# A nanobody against a polymorphic toxin type 50 domain

The site posed a mixed chemical problem. Its short strands and loops presented aromatic, aliphatic and proline side chains beside polar backbone groups, so a binder had to cover greasy surface without burying hydrogen-bonding groups unpaired. The target was a polymorphic toxin type 50 domain-containing protein from Actinomycetes, and the binder was a 116-residue nanobody.

Target sequence: MPKVNSTISRQKQDRHILGGNGYRGGGYFNSHADAQAVLDAYQAGTAEIMGITKTGNIQIRVPSVVGYDNNPGMNRFGVPTNIFMIKGTKSPSVVPMNPQASAP

Starting nanobody: QVQLQESGGGLVQAGGSLRLSCAASGNSVSGLNMGWYRQAPGKEREFVAGIIRTVLFYADSVKGRFTISRDNAKNTVYLQMNSLKPEDTAVYYCAARPRIGTEDYWGQGTQVTVSS

Folding the sequences together gives this model.
Amino acid sequence: MPKVNSTISRQKQDRHILGGNGYRGGGYFNSHADAQAVLDAYQAGTAEIMGITKTGNIQIRVPSVVGYDNNPGMNRFGVPTNIFMIKGTKSPSVVPMNPQASAP
Amino acid sequence: QVQLQESGGGLVQAGGSLRLSCAASGNSVSGLNMGWYRQAPGKEREFVAGIIRTVLFYADSVKGRFTISRDNAKNTVYLQMNSLKPEDTAVYYCAARPRIGTEDYWGQGTQVTVSS
């Protein structure tokens, strides 16, 4: 499995916190602690790895963490999800995804 | 169960303004993700504006012209529509999603007609 730094990049993660600095829409968490919990589950090997994208991002299911998918044009407006994308390795961030997303 | 009732639609000349209201019952609007959608004849329904907690969202076609707001005391969400264009002509629907749960609730719609 890809090596990923153990700590979420707070600056990058702000783009995926509801009302956070630079947030312009898309999937979000209510807090940075929830994003860190997803990364912690990845590092602990306790989550379901759904797959790895061609660009190296990790799609993961973490039932113990709730994030929110947000794609209003597709009628998903703040929809709870346990499916996430871990992006980046040295400065990781986590994006909640469609709760019905299939493996990449 | 959430019930939604839109009002405030009508006929307006281009460049004019209207304010739509969506009165909710059965749940507080403060606990809902609220949105406005519209559908013109022969077209698919499209997103217009939405609010989650205090964060506002707008379709690119309405940014700078439309404003969504919420009045918790009146349990109502508003869509202020300024600088209206004939392209804004549609039936406008209020939609709500409780932050807990999977169900969407929709109003019956209100007609907005913008004449040139």

All structures and outcomes here were computed, and none was confirmed by experiment. Numbering runs sequentially along each chain rather than by an antibody scheme. Every mutation was made in the binder, on the current lead, which at first was the starting design.

## The surface around target F77

The first mutant was N33T+I52Q+F57I. In CDR1, N33 had rested on target F77 and hydrogen-bonded to the backbone of F77 and G78. In CDR2, I52 had covered target L18, Y28 and F77, and F57 had met target Y23 and F77. After these mutations, the binder likely bound far more loosely. No reliable pose emerged, perhaps because three partners of the same target ring changed together.

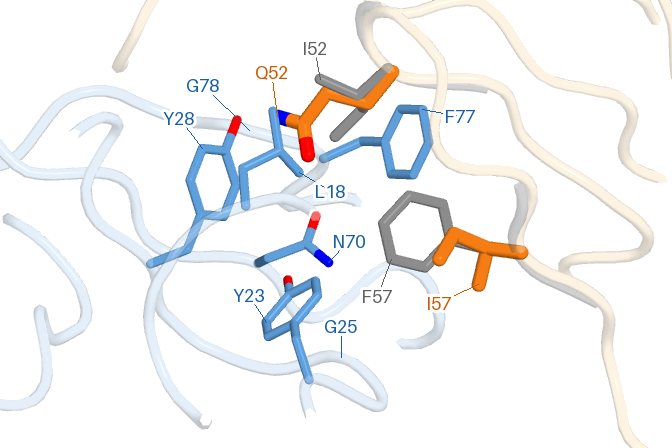
F57I and I52Q, overlaid on the earlier pose near target L18, Y23, Y28 and F77, with old side chains gray, new ones orange and target residues blue. In every panel, a dashed line is a polar contact in that particular model; the discussion ignores those that don't recur across predictions.

N33Q+D104L lengthened the amide that bonded to the target backbone and replaced a CDR3 aspartate that grazed target N75. Modeling suggested that the binder lost affinity. Q33 lay against target F77 and G78 but bonded only to F77, and L104 found no stable partner. In the binder framework, the F47 backbone gained a hydrogen bond to target N75, while Y37 lost its bond to the backbone of target P72. The longer amide may have fitted the strand less well.

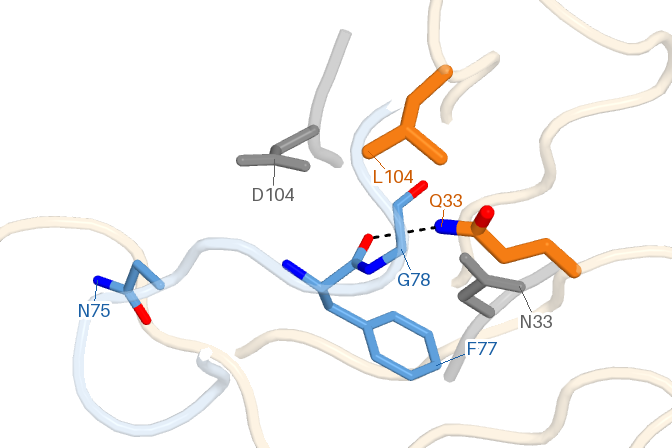
N33Q and D104L beside target N75, F77 and G78.

V55A+G101E changed a CDR2 valine resting on target L18 and a CDR3 glycine skimming target P80. If tested, this mutant would be expected to fall far behind the current lead. Both contacts persisted, so they did not explain the drop, although alanine offers leucine less nonpolar surface.

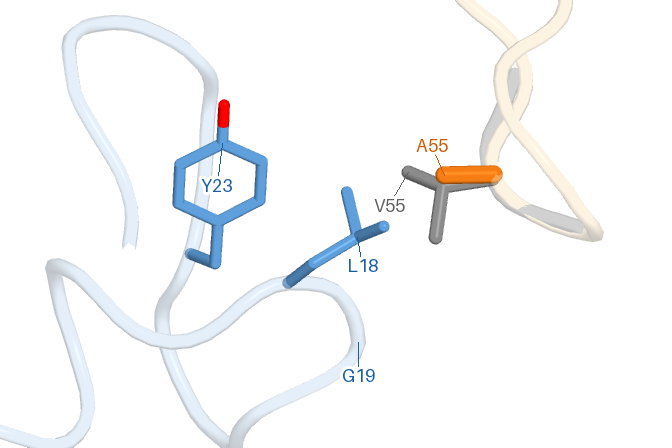
V55A beside target L18, G19 and Y23.

N33E+I52F+R97I altered the backbone-bonding asparagine, the isoleucine on target L18, Y28 and F77, and a CDR3 arginine lying against target V79. Its predicted affinity came out far behind the current lead's, with no dependable pose. Glutamate cannot donate hydrogen bonds as asparagine does, and phenylalanine may have crowded the site.

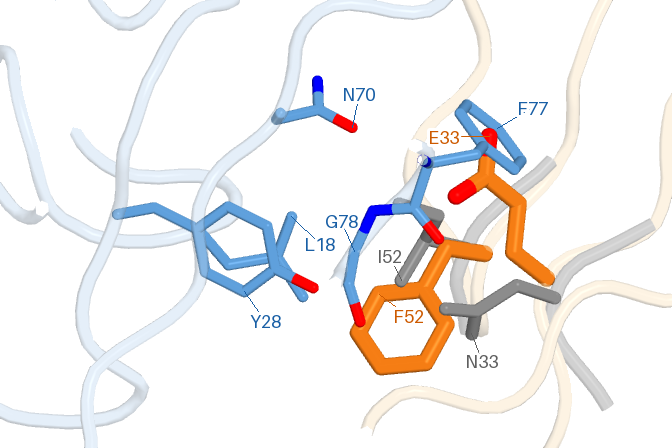
I52F and N33E, overlaid on the earlier pose near target L18, Y28, F77 and G78.

## CDR3 and the edge near target P80

I100L+G101E changed an isoleucine with no consistent target contact and the glycine near target P80. The pair was likely an improvement, and it became the current lead. L100 lightly touched target V66, Y68 and P80, while E101 still only skimmed P80. Binder R97 traded its packing on target V79 for a hydrogen bond to the F77 backbone, and binder Y37 lost its bond to target P72. Leucine's different branching may have helped seat the loop. G101E had now appeared in both a predicted gain and a predicted loss, so its own effect was unclear.

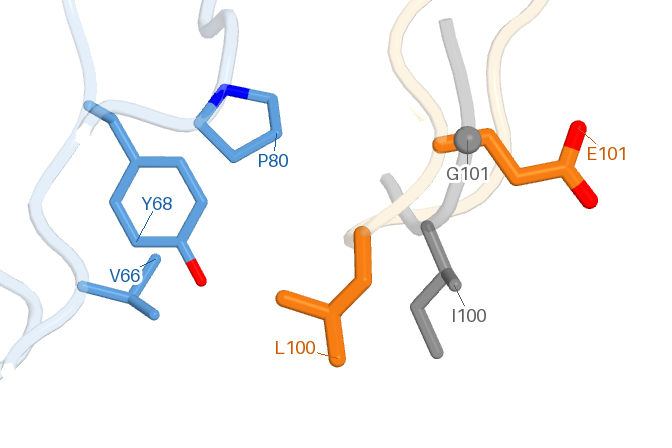
I100L and G101E beside target V66, Y68 and P80.

F57K+L100N put polar side chains in place of the ring on target Y23 and F77 and the leucine near target V66, Y68 and P80. Under these mutations, predicted affinity moved sharply downward, and the binder had no settled pose. Both changes plausibly gave up nonpolar cover.

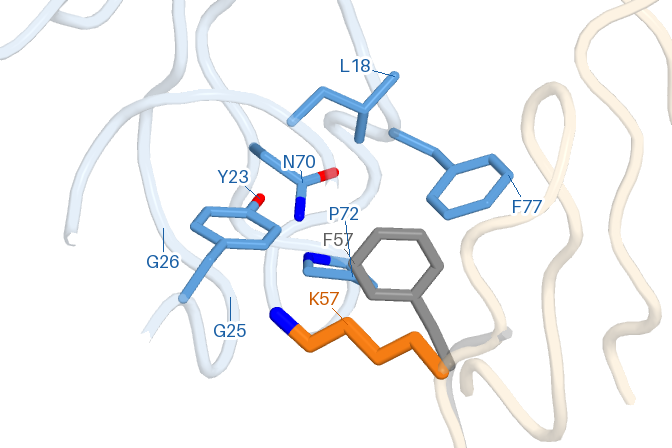
F57K, overlaid on the earlier pose near target Y23, P72 and F77.

G50M+R97I+L100Y replaced a CDR2 glycine grazing target F77, the arginine bonded to that residue's backbone, and the same leucine. Afterward, the binder likely bound far more weakly. The placement was uncertain, but isoleucine could not supply arginine's hydrogen bond, and the two enlarged side chains may have lacked room.

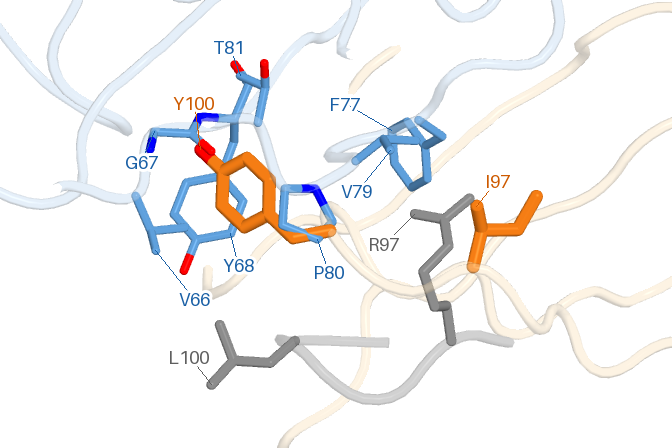
L100Y and R97I, overlaid on the earlier pose near target V66, Y68, F77 and P80.

I51F+E101M changed two peripheral residues, I51 of CDR2 near target F77 and E101 near target P80. Modeling suggested a loss of affinity. Both replacements stayed just as marginal, leaving no explanation in the contacts.

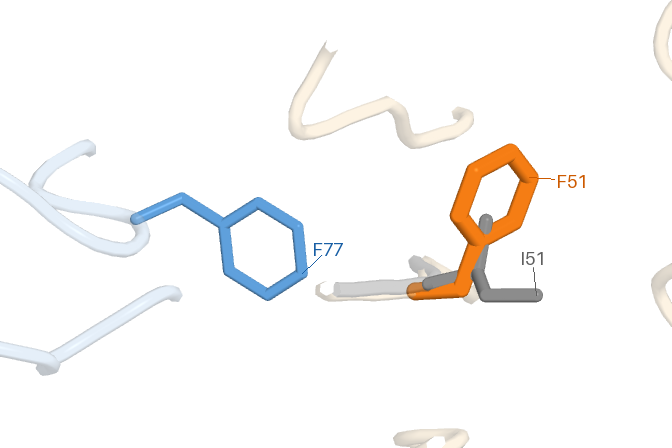
I51F beside target F77.

## CDR2 against target L18 and Y23

I51T+F57L+R97L altered that peripheral isoleucine, the ring on target Y23 and F77, and the arginine bonded to the target strand. In a test, it should trail the current lead by a wide margin, according to the model. No pose was convincing. Leucine kept position 57 hydrophobic but lacked a flat aromatic face, and at 97 it removed a hydrogen-bond donor.

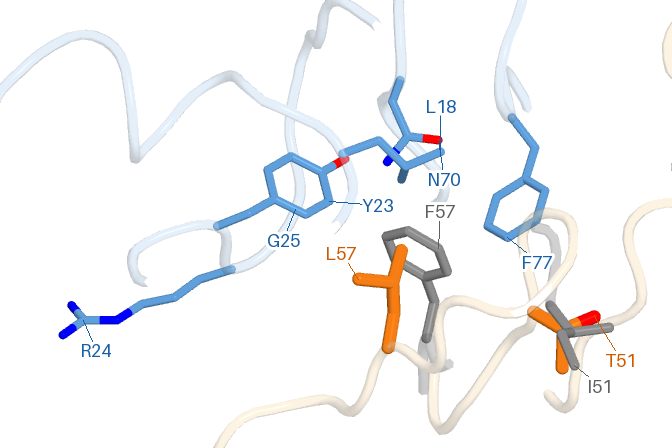
F57L and I51T near target L18, Y23 and F77.

R53K+L100I exchanged a CDR2 arginine lying on target L18 and reverted the leucine near target V66, Y68 and P80. Its computed affinity came out behind the current lead's. K53 still met target L18 and binder V55 gained target Y23, but I100 only brushed target N30, and binder R97 lost its bond to F77. This fitted the idea that leucine helped seat CDR3, though the lysine could also have contributed.

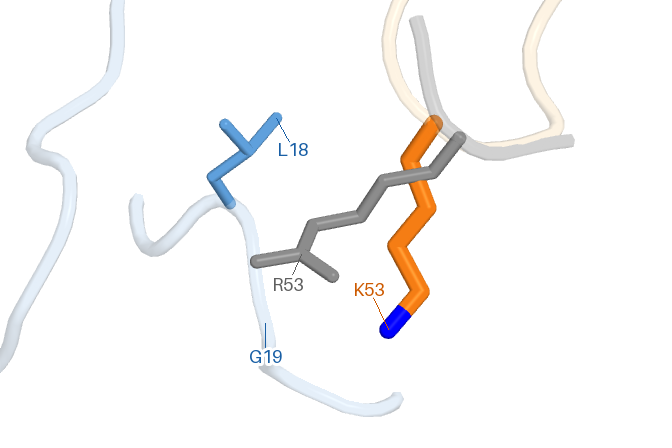
R53K beside target L18 and G19, with the old binder overlaid on the new pose.

R53L+F57H changed the arginine on target L18 and the phenylalanine on target Y23 and F77. It was likely a large setback. The pose shifted, with L53 still on L18 but H57 leaving Y23 to lie against target P72 and F77. Binder R97 gained a bond to the target G78 backbone, while N33 lost its hold on F77 and G78, and V55 left L18. A smaller, more polar ring may have anchored CDR2 poorly.

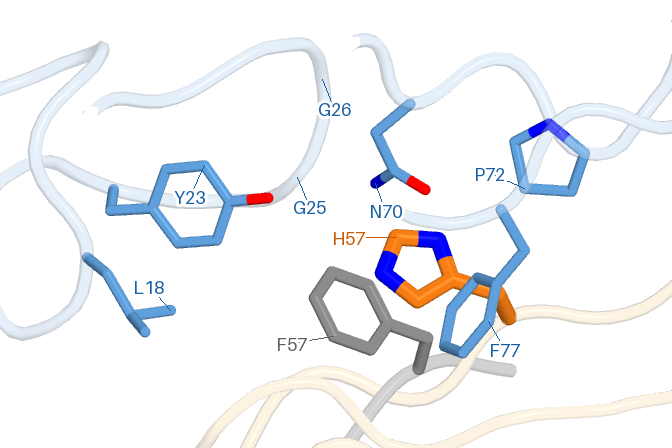
F57H beside target Y23, P72 and F77.

V55L+E101I enlarged the valine on target L18 and replaced the glutamate skimming target P80. Predicted affinity fell steeply. L55 reached target Y23 as well as L18, and I101 remained marginal, so the contacts did not account for the fall. Touching more of the target was not enough.

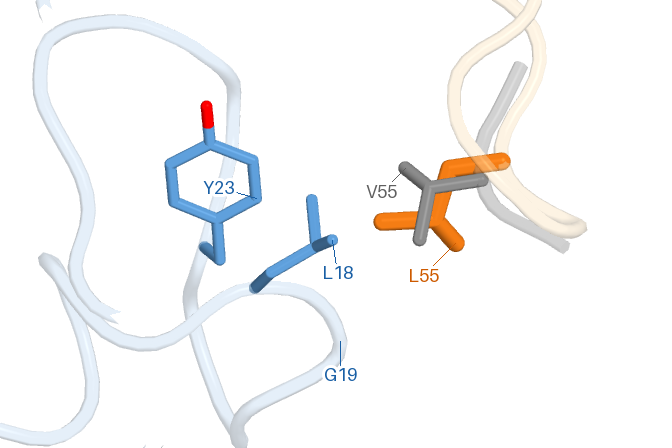
V55L beside target L18, G19 and Y23.

I52K+R53N+E101K changed the isoleucine then resting on target Y28 and F77, the arginine on target L18, and the glutamate near target P80. With these mutations, the binder likely bound much more loosely, and the model could not place it reliably. Burying a lysine charge against two aromatic rings was one plausible cost.

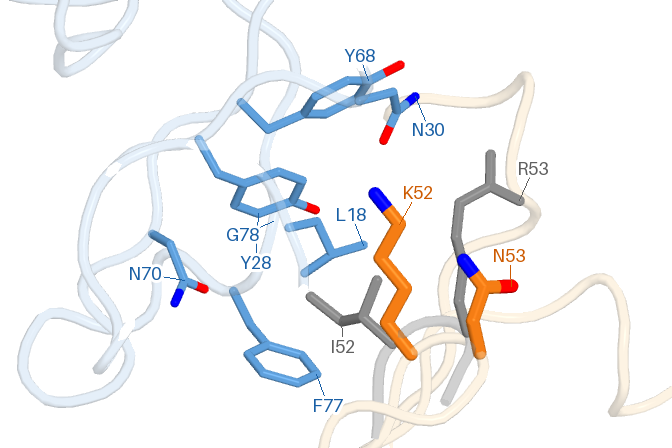
I52K and R53N, overlaid on the earlier pose near target L18, Y28, N30 and F77.

F57K+E101Q replaced the ring on target Y23 and F77 and neutralized the glutamate near target P80. Modeling suggested a severe loss of affinity, without a trustworthy pose. Since the change at 101 was modest and peripheral, the missing ring was the likelier cause.

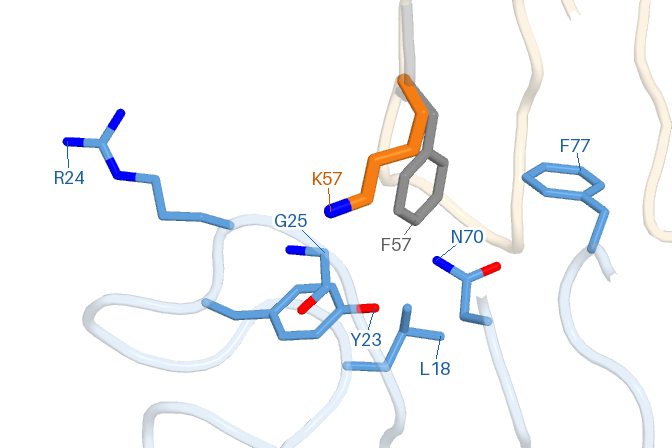
F57K, overlaid on the earlier pose near target L18, Y23 and F77.

I52M+R53N+R97T altered the residues on target Y28 and F77, on L18, and on the F77 backbone, respectively. If tested, it would be expected to finish far behind the current lead. Its pose was unresolved. Methionine kept position 52 nonpolar, but asparagine and threonine may have been too short to stand in for the arginines.

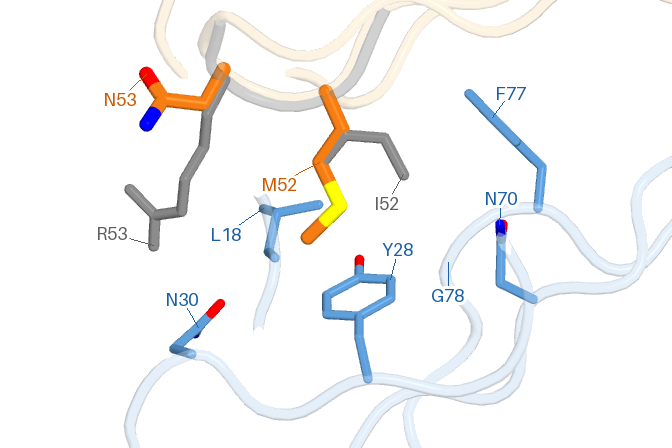
I52M and R53N, overlaid on the earlier pose near target L18, Y28, N30 and F77.

## CDR1 and CDR3 along target F77 and G78

N33A+R99P removed the amide that lay on target F77 and bonded to the G78 backbone, along with a CDR3 arginine grazing target Y68 and P80. Its predicted affinity came out ahead, making it the current lead. A33 only brushed F77 and P99 had no lasting contact, but binder R97 gained a bond to the target G78 backbone and L100 settled against target V66. Proline may have stiffened CDR3 in a useful shape while R97 took over the lost bond.

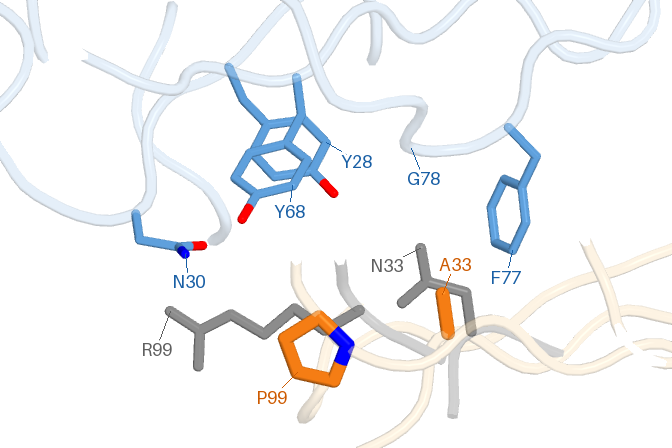
N33A and R99P near target Y68, F77 and G78.

R53F+V55A+T102S changed two residues on target L18 and a CDR3 threonine lightly touching target P80. The combination was likely a major setback. F53 covered target L18 and G19, A55 merely grazed Y23, and S102 stayed near P80. Binder F57 moved from target Y23 to G25 and P72, and the binder F47 backbone bonded to target N75. In CDR3, R97 lost its bond to target F77 and L100 left V66. Reshaping the L18 contact may have disturbed both loops.

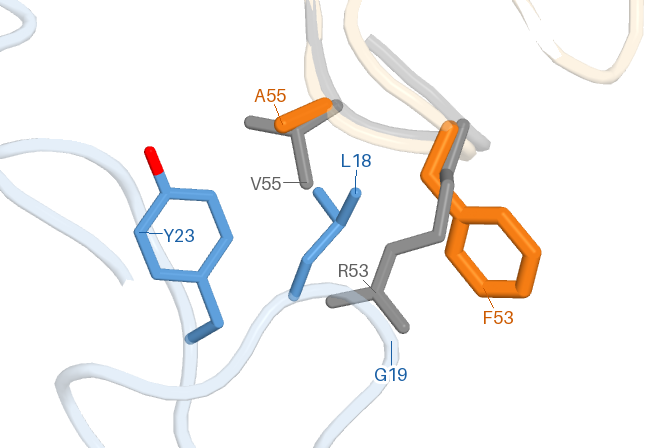
R53F and V55A beside target L18, G19 and Y23, with the old binder overlaid on the new pose.

A33N+I51L+E103Q restored the CDR1 asparagine and changed I51, both at positions grazing target F77, and neutralized a CDR3 glutamate with no regular contact. Under these mutations, predicted affinity moved upward, and the mutant became the current lead. N33 bonded to the target G78 backbone again, and binder L100 moved from target V66 to Y68. L51 stayed peripheral and Q103 made no stable contact. The recovered bond was a plausible contributor, although it was not isolated.

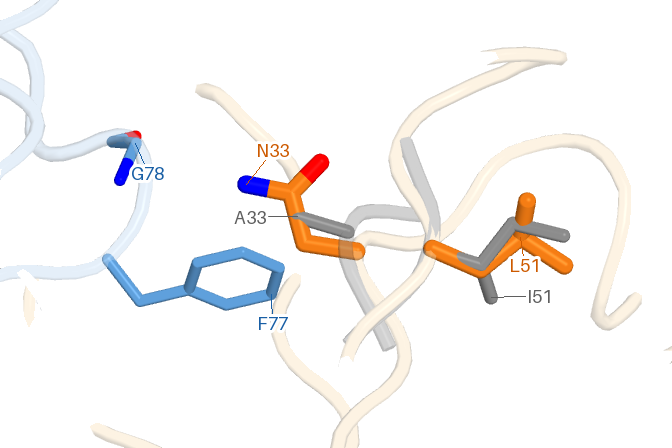
A33N and I51L beside target F77 and G78.

M34F+F57S+T102F replaced a CDR1 methionine grazing target F77, the ring on target Y23 and F77, and the threonine now seated on target P80. After these mutations, the binder likely bound far more loosely, with no credible pose. Serine probably left the target's aromatic surface uncovered, and the two new rings may have added crowding.

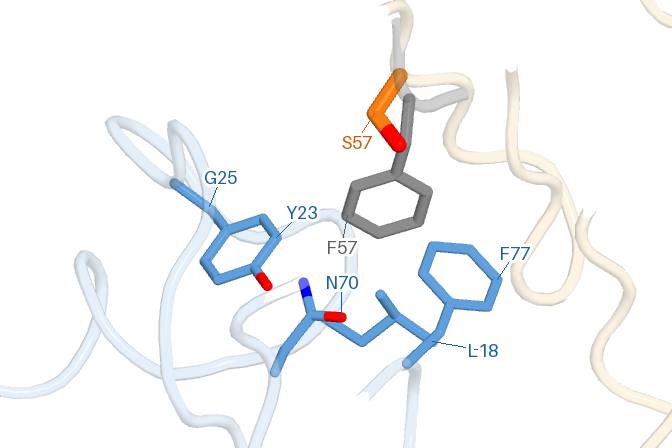
F57S near target L18, Y23 and F77.

## What this target wants

The best design was the A33N+I51L+E103Q mutant, which differed from the start by I51L+R99P+I100L+G101E+E103Q. It was predicted to bind far better than the start, with a confidently modeled interface.

Final nanobody: QVQLQESGGGLVQAGGSLRLSCAASGNSVSGLNMGWYRQAPGKEREFVAGLIRTVLFYADSVKGRFTISRDNAKNTVYLQMNSLKPEDTAVYYCAARPPLETQDYWGQGTQVTVSS

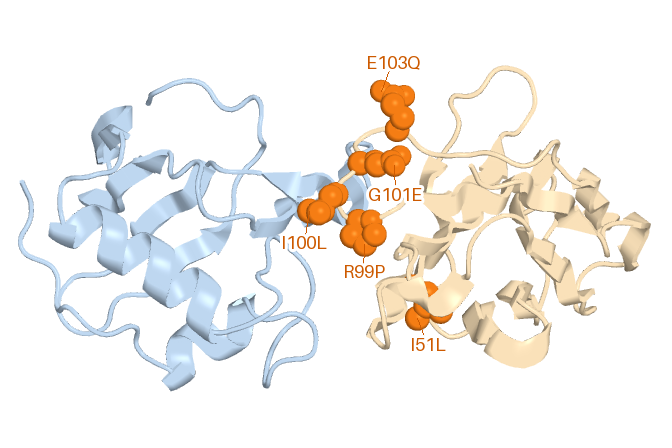
The final complex, with the target pale blue, the binder pale orange and side chains that differ from the start as orange spheres.

The predictions favored a nonpolar cover over target F77, built from binder F47, I52 and F57. F47 also met target P72, I52 reached L18 and Y28, and F57 reached Y23. Beside these, binder V55 and R53 rested on target L18, with R53 hydrogen-bonded to target N30.

The target strand favored hydrogen-bonding side chains of suitable reach. Binder R97 bonded to the backbone of F77 and G78 and lay against V79, while binder N33 bonded to G78, although one lead managed with alanine there. In CDR3, the favored combination was proline at 99, leucine at 100 against target Y68, and threonine at 102 against target P80.

The predictions argued against replacing the phenylalanine at 57 or the isoleucine at 52, shortening the arginines at 53 and 97, or resizing the valine at 55. Every mutant carried several mutations, so these preferences were inferences from combinations. Overall, the modeled gains came from keeping the central packing intact and adjusting the residues around it, mostly in CDR3.